# Nanobody mutations against a Calx-beta domain-containing protein

Target, a Calx-beta domain-containing protein from Chitinophaga: MPYKPYLLILCALAIMSGSCKKKNGPGGTVIPPPAPEAELVVSVPNINLNSDVNAAQGPTLTVTMKITSTPLPAQGVNIVVTVLDPAGVPIPQNAVTTITGDTITVTIIGLPSLKVADVTITVTSKAKPTNTKTYKFGVMNKTP

Starting nanobody (VHH): EVQLVESGGGLVQAGGSLRLSCVASGIGANLDYMAWYRQPPGNERDWVATIFDGKTYYADSVKGRFTVSRDNAKNTLYLQMNSLEPEDTATYYCWDMLKDIWGQGTLVTVSS

Folding the sequences together gives this model.
Amino acid sequence: MPYKPYLLILCALAIMSGSCKKKNGPGGTVIPPPAPEAELVVSVPNINLNSDVNAAQGPTLTVTMKITSTPLPAQGVNIVVTVLDPAGVPIPQNAVTTITGDTITVTIIGLPSLKVADVTITVTSKAKPTNTKTYKFGVMNKTP
Amino acid sequence: EVQLVESGGGLVQAGGSLRLSCVASGIGANLDYMAWYRQPPGNERDWVATIFDGKTYYADSVKGRFTVSRDNAKNTLYLQMNSLEPEDTATYYCWDMLKDIWGQGTLVTVSS
């Protein structure tokens, strides 16, 4: 029990603080600087960015994106997808997004028949929200 | 972090006017990619207006009565609402489309 003890309880605290009879540690703790996070660079190889020439063969389109900057953000990225029909109405997206390593797969839904929809995809570092990139393109669902 | 705060709601008689404001605070909101939605009491949130890449779009029910504008120096998006009708009664929200961030809303009540 005690073991005048103190011991087990105090030793847990002592380990955290450096001992029950604490020797005060040196002033200040040296924390290593966080690793620098690279500015995001993303390739969108199956899309003509800033263009309306992209086509879908139905109401959905799969967009493949690859983060080419290194190192990858340590806590990952958030993806925001916005789609606008030609009347300016946002088309709801279920955010079907798969992220595996450096690869992001986005499935865009609700593309209106024979009309150009405006798409934006924003990739943002979870750890550094100012590290963000936005990609824009138009896409037509070619099916009646 | 970006935050959106709507203001300017209140009680107004039919035929009256209100101007709503959506102030964006934090790092660099882009006022060219914003929308206004409204939620009437007991109903789902409805689209009202969009500004996208600097172009403006309106729901048919508000076309000609509502106007979106912005003041980039003040980081503020506006919704000018004229010729208000009781059916315009709702909580109005602004939405930052690029960041997927919503404001808390401002209540507009239009009495007959």

The site spanned target strands bearing V80, T82, L84, D118, T120 and K136, and a target loop including A87 to P90. Binder W47, T50, Y57 and W95 met the loop. Binder F52, M97, L98 and D100 lay on the strands, while Y33 and D53 engaged target K136. Numbering is sequential along each chain, rather than by an antibody scheme.

All structures and binding effects were computed, not measured. Each round mutated the reference, meaning the best design up to that point.

## Round 1

Applied to the starting binder, D53→G + Y57→Q was predicted to be highly detrimental to binding. D53 had formed a salt bridge with target K136, and Y57 had rested on target A87 and G88. The variant could not be placed reliably. Glycine cannot keep the charge pair, a plausible cost, though the two CDR2 mutations were not separated.

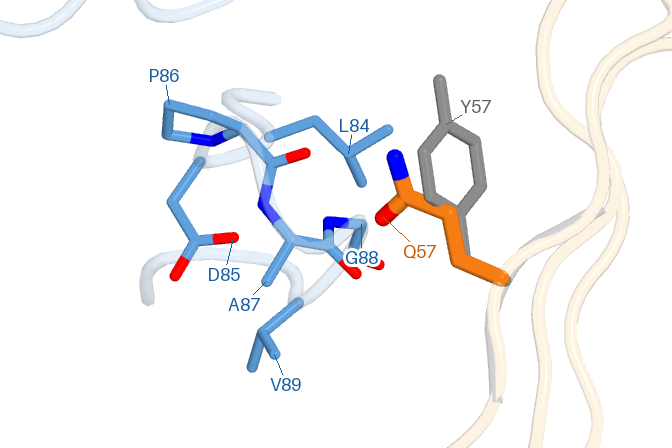
Y57→Q overlaid on the earlier pose, with the old side chain gray, the new one orange and target L84 to V89 blue. Throughout, dashed lines are the polar contacts of just the one model drawn; some don't hold up in repeat predictions, and the text doesn't count them.

## Round 2

The binder was changed by I27→T + Y57→L + L98→R, and severe impairment of binding was predicted. I27 had touched target T130, Y57 had covered the loop, and L98 had met target T120 while its backbone hydrogen-bonded to target T122. With all three CDRs altered and no dependable pose, the cause remained unclear.

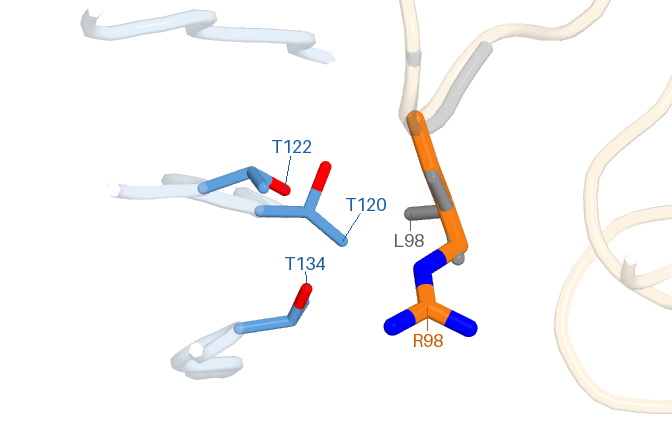
L98→R overlaid on the earlier pose, beside target T120, T122 and T134.

## Round 3

Modelling placed Y33→H + F52→R far above the reference. In CDR2, arginine kept the phenylalanine's packing on target L84 and D118 and added a salt bridge to D118. Its long hydrocarbon stem and charged tip probably suited this pairing of a hydrophobic residue with an acid.

In CDR1, histidine gave up the tyrosine's hydrogen bond to target K136 and only grazed the surface. Binder Y37 also gained contact with target P90. Both mutations were carried forward, their individual shares unknown.

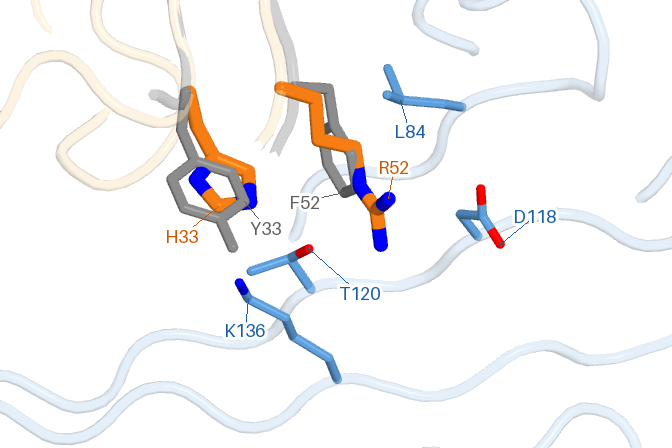
F52→R and Y33→H near target L84, D118, T120 and K136, with the old binder overlaid on the new pose.

## Round 4

G28→I + R52→S was predicted to benefit binding. G28 had brushed target T130, whereas isoleucine found no lasting contact. Serine lost the salt bridge to target D118 and scarcely reached target L84, so neither site explained the gain.

Elsewhere, binder T50 and M97 gained packing on target L84 and W95 on target T82, while M97 lost its backbone hydrogen bond to T82. Closer packing by these neighbours may have compensated. Both mutations entered the reference.

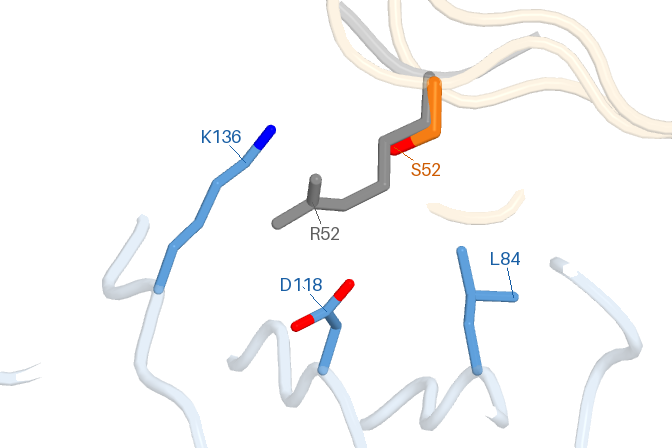
R52→S beside target L84, D118 and K136.

## Round 5

After I27→Y + D53→R + D100→E, predicted binding fell sharply. Position 53 exchanged its salt bridge for packing on target T120 and put a positive charge near target K136, probably causing repulsion. Position 27 lost contact with target P129. The pose shifted, and E100 hydrogen-bonded to the backbone of target Q93, where D100 had rested on target V80.

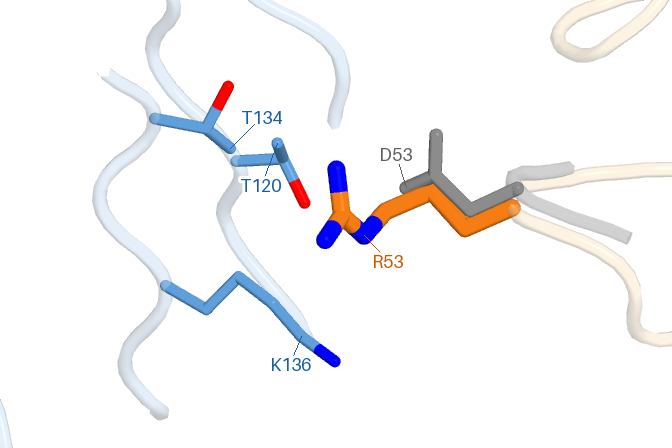
D53→R near target T120, T134 and K136, with the old binder overlaid on the new pose.

## Round 6

The prediction for I27→F + W95→Y + D100→M lay far below the reference. W95 in CDR3 had spanned target T82 and P90, but the smaller tyrosine only skimmed target P90 and P92, suggesting that the broad indole mattered. In the altered pose, position 27 lost target P129 and position 100 moved from target V80 to Q93 and N94.

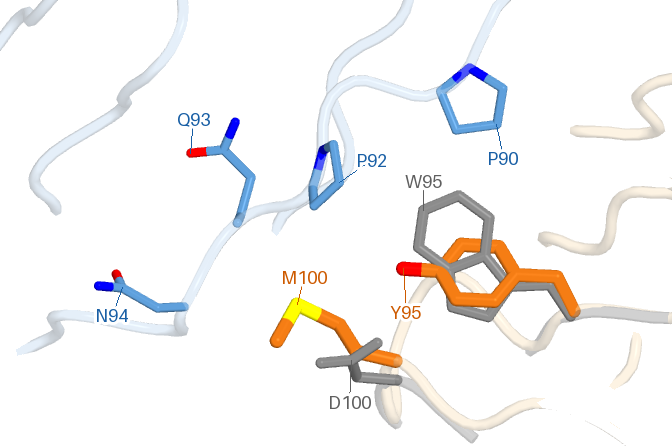
D100→M and W95→Y near target P90, P92, Q93 and N94, with the old binder overlaid on the new pose.

## Round 7

D53→S + L98→Y was expected to be very harmful to binding. Neutral serine could not maintain the salt bridge to target K136. Tyrosine settled on target V80, which leucine had only brushed, but the binder moved, separating D100 from target V80 and W95 from target T82. The new contacts apparently did not repay those losses.

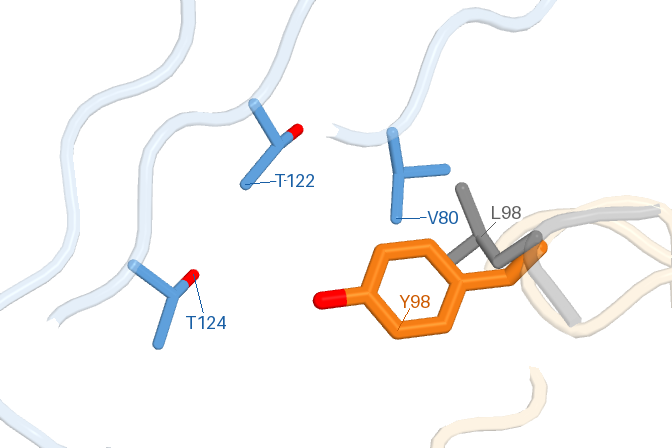
L98→Y near target V80, T122 and T124, with the old binder overlaid on the new pose.

## Round 8

CDR3 was changed by K99→R + D100→Y, and a large loss of predicted binding followed. Position 99 lost its faint contact with target V80. Y100 left V80 to pack on target P92 and Q93 and hydrogen-bond to the backbone of target V81 and Q93. These additions came with a shifted pose that took W95 off target T82, so a better-connected residue did not mean a better design.

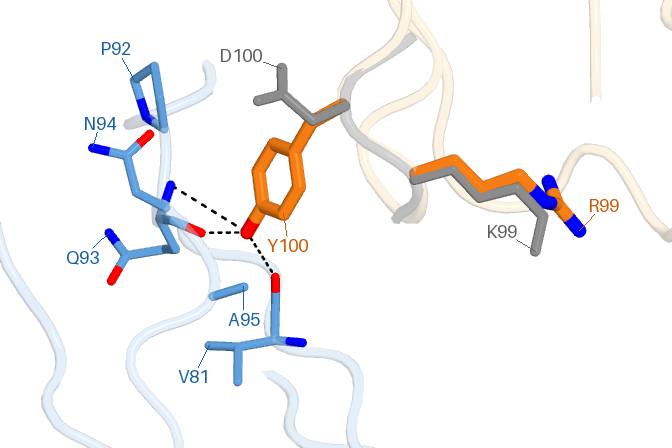
D100→Y and K99→R near target V81 and P92 to A95, with the old binder overlaid on the new pose.

## Round 9

Computation put T50→S + Y57→L + L98→Y far beneath the reference. T50 had packed on target L84 and hydrogen-bonded to the backbone of target G88, beside Y57, while L98 had touched the strands lightly. Trimming two loop-facing residues may have loosened that grip, but no reliable pose emerged to show it.

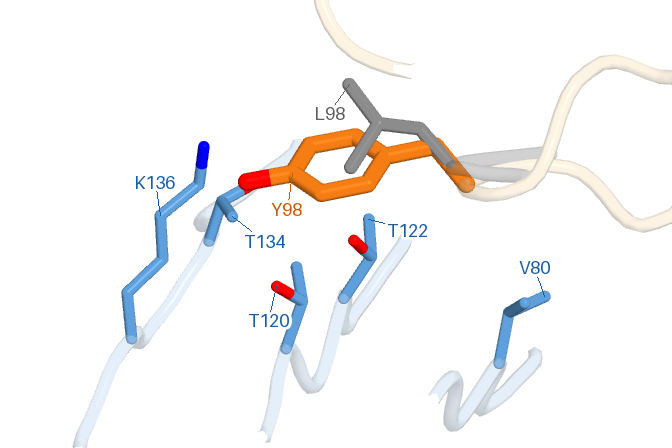
L98→Y overlaid on the earlier pose, near target V80, T120, T122, T134 and K136.

## Round 10

H33→Y + Y57→H was predicted to be detrimental to binding. H57 preserved the packing on target A87 and G88. In the reference, H33 hydrogen-bonded to target T82 and lay against target T120, whereas the longer tyrosine bonded to target K136. Binder T50 and W95 lost packing on target L84 and T82 respectively, which may have outweighed M97's recovered backbone hydrogen bond.

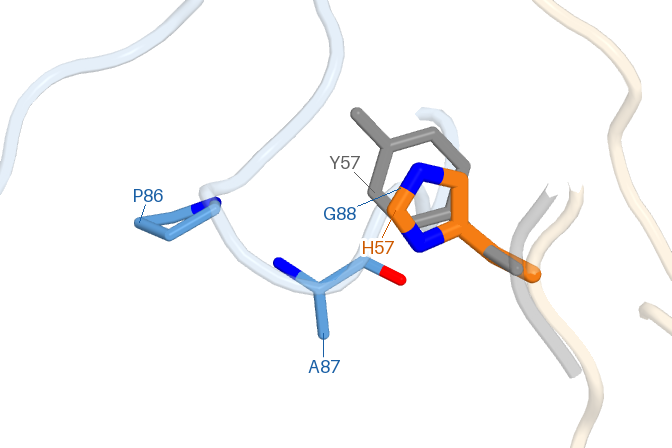
Y57→H beside target P86, A87 and G88.

## Round 11

With I27→L + H33→F, modelled binding was strongly impaired. Leucine did not hold the contact with target P129. Phenylalanine leaned on target K136 and could not replace histidine's hydrogen bond to target T82. Together with round 10, this suggested a preference for a compact polar ring at position 33, although neither round isolated it.

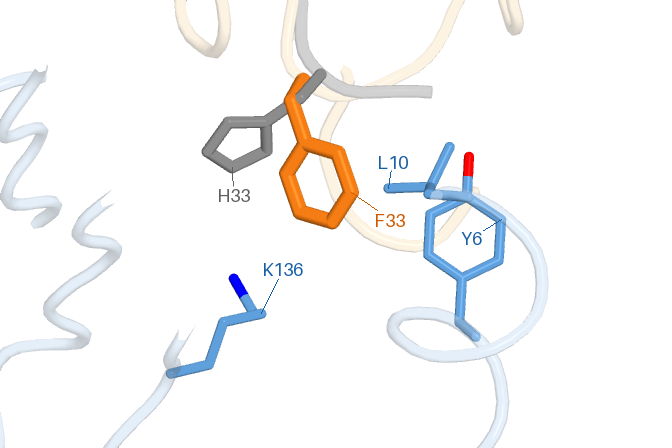
H33→F with target Y6, L10 and K136, the old binder overlaid on the new pose.

## Round 12

I27→V + Y57→Q was modelled as roughly level with the reference. Valine lost the contact with target P129. Glutamine retained the packing on target A87 and G88 and added hydrogen bonds to the backbone of target P86, A87 and G88, so an amide seemed able to replace the ring. That tolerance pointed toward D53→G as the likelier problem in round 1, albeit in a different background. Neither mutation was kept.

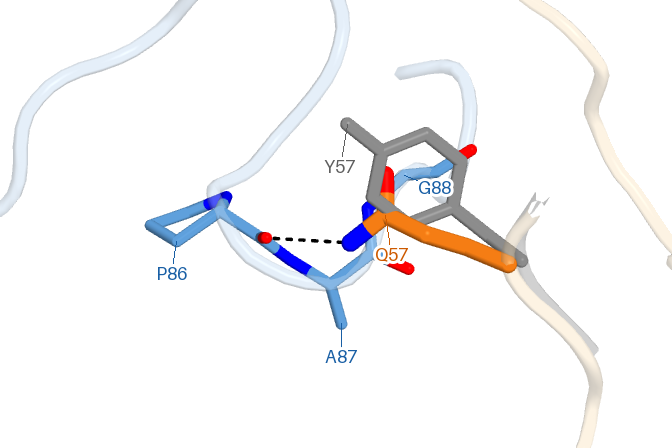
Y57→Q beside target P86, A87 and G88.

## Round 13

Applied to the reference, D53→E + D100→E was predicted to weaken binding greatly. Each acid grew by one methylene. E53 still paired with target K136, but E100 left target V80 for Q93, and the pose shifted. Preserving charge was not enough, and side-chain length probably mattered at one or both positions.

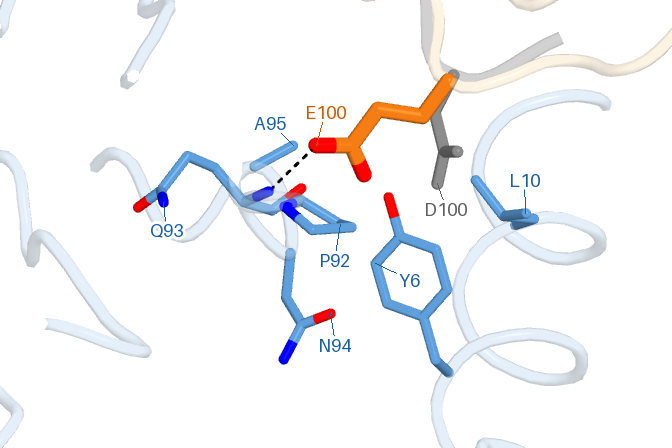
D100→E near target P92 to A95, with the old binder overlaid on the new pose.

## Round 14

The binder was changed by S52→R + M97→F + L98→G, and enhanced binding was predicted. Where serine had hardly reached the target, arginine packed on target L84 and D118 and restored the D118 salt bridge. It also hydrogen-bonded to target T82 and T120 and to the backbone of T82 and D118, despite the positive charge of target K136 nearby.

F97 kept methionine's contacts with target T82 and L84 and extended to target P90. G98, like leucine, made only light contact. The pose shifted, bringing H33 onto target V80 and T82 and Y57 onto target L84. Since removing arginine had been part of a gain in round 4, its value may have depended on the reshaped CDR3. All three mutations were carried forward.

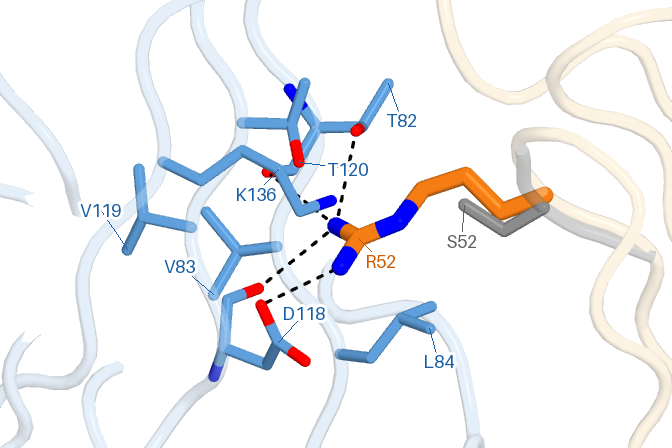
S52→R among target T82, L84, D118, T120 and K136, with the old binder overlaid on the new pose.

## Round 15

Modelling ranked H33→R + F97→L far below the new reference. H33 had covered target V80 and T82, and F97 had spanned target T82, L84 and P90. No trustworthy pose was found. A long charged side chain may have fitted poorly at 33, or leucine may have offered too little surface at 97.

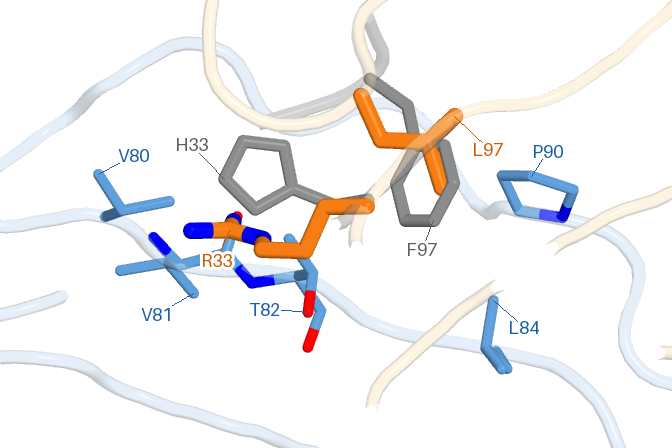
F97→L and H33→R overlaid on the earlier pose, near target V80, T82, L84 and P90.

## Round 16

R52→I + G98→P was predicted to be strongly unfavorable for binding. Isoleucine kept contact with target L84 but could supply neither the salt bridge nor arginine's hydrogen bonds. Proline packed on target V80 and T82, while H33 lost V80. The missing polar network was a likely cost, though proline may also have constrained CDR3.

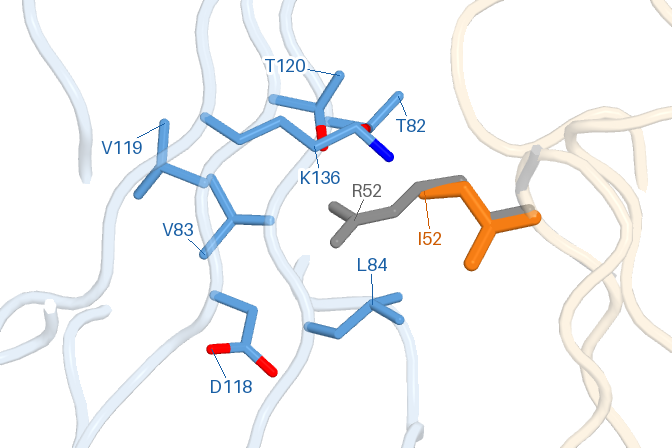
R52→I among target T82, L84, D118, T120 and K136.

## Round 17

D53→W + G98→D brought a steep decline in predicted binding. Tryptophan removed the acid paired with target K136, and aspartate introduced charge where glycine had grazed target V80 and T82. Either could have been responsible, as the variant had no reliable pose to inspect.

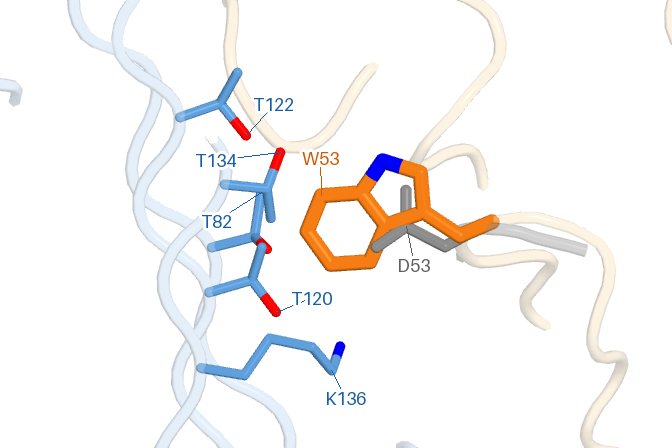
D53→W overlaid on the earlier pose, near target T82, T120, T122, T134 and K136.

## Final design

The best design came from round 14. It had a confidently modelled interface and was predicted to bind far better than the start, from which it differed by G28→I + Y33→H + F52→R + M97→F + L98→G.

Final sequence: EVQLVESGGGLVQAGGSLRLSCVASGIIANLDHMAWYRQPPGNERDWVATIRDGKTYYADSVKGRFTVSRDNAKNTLYLQMNSLEPEDTATYYCWDFGKDIWGQGTLVTVSS

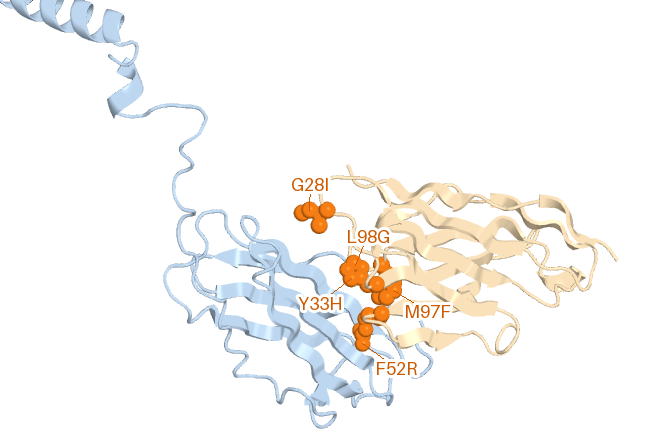
The final complex, with the target pale blue, the binder pale orange and side chains that differ from the start as orange spheres.

## What the predictions favored

On the polar side of the site, the predictions favored complementary charges in CDR2: aspartate at 53 against target K136 and, in the final pose, arginine at 52 against target D118, T82 and T120. Every variant that replaced D53 fared far worse, although each also carried other mutations.

Across target V80, T82, L84, P90 and P92, they favored rings: histidine at binder position 33, phenylalanine at 97 and tryptophan at 95, accompanied by glycine at 98. The target loop around G88 was held by binder W47, T50 and Y57, with glutamine at 57 tolerated in an earlier reference.

The results argued against positive charge or extra length at 53, larger side chains at 33, and tyrosine or charged residues at 98, all inferred from combined mutations. They also favored keeping D100, since every replacement reached toward target Q93 in a shifted pose with much weaker predicted binding.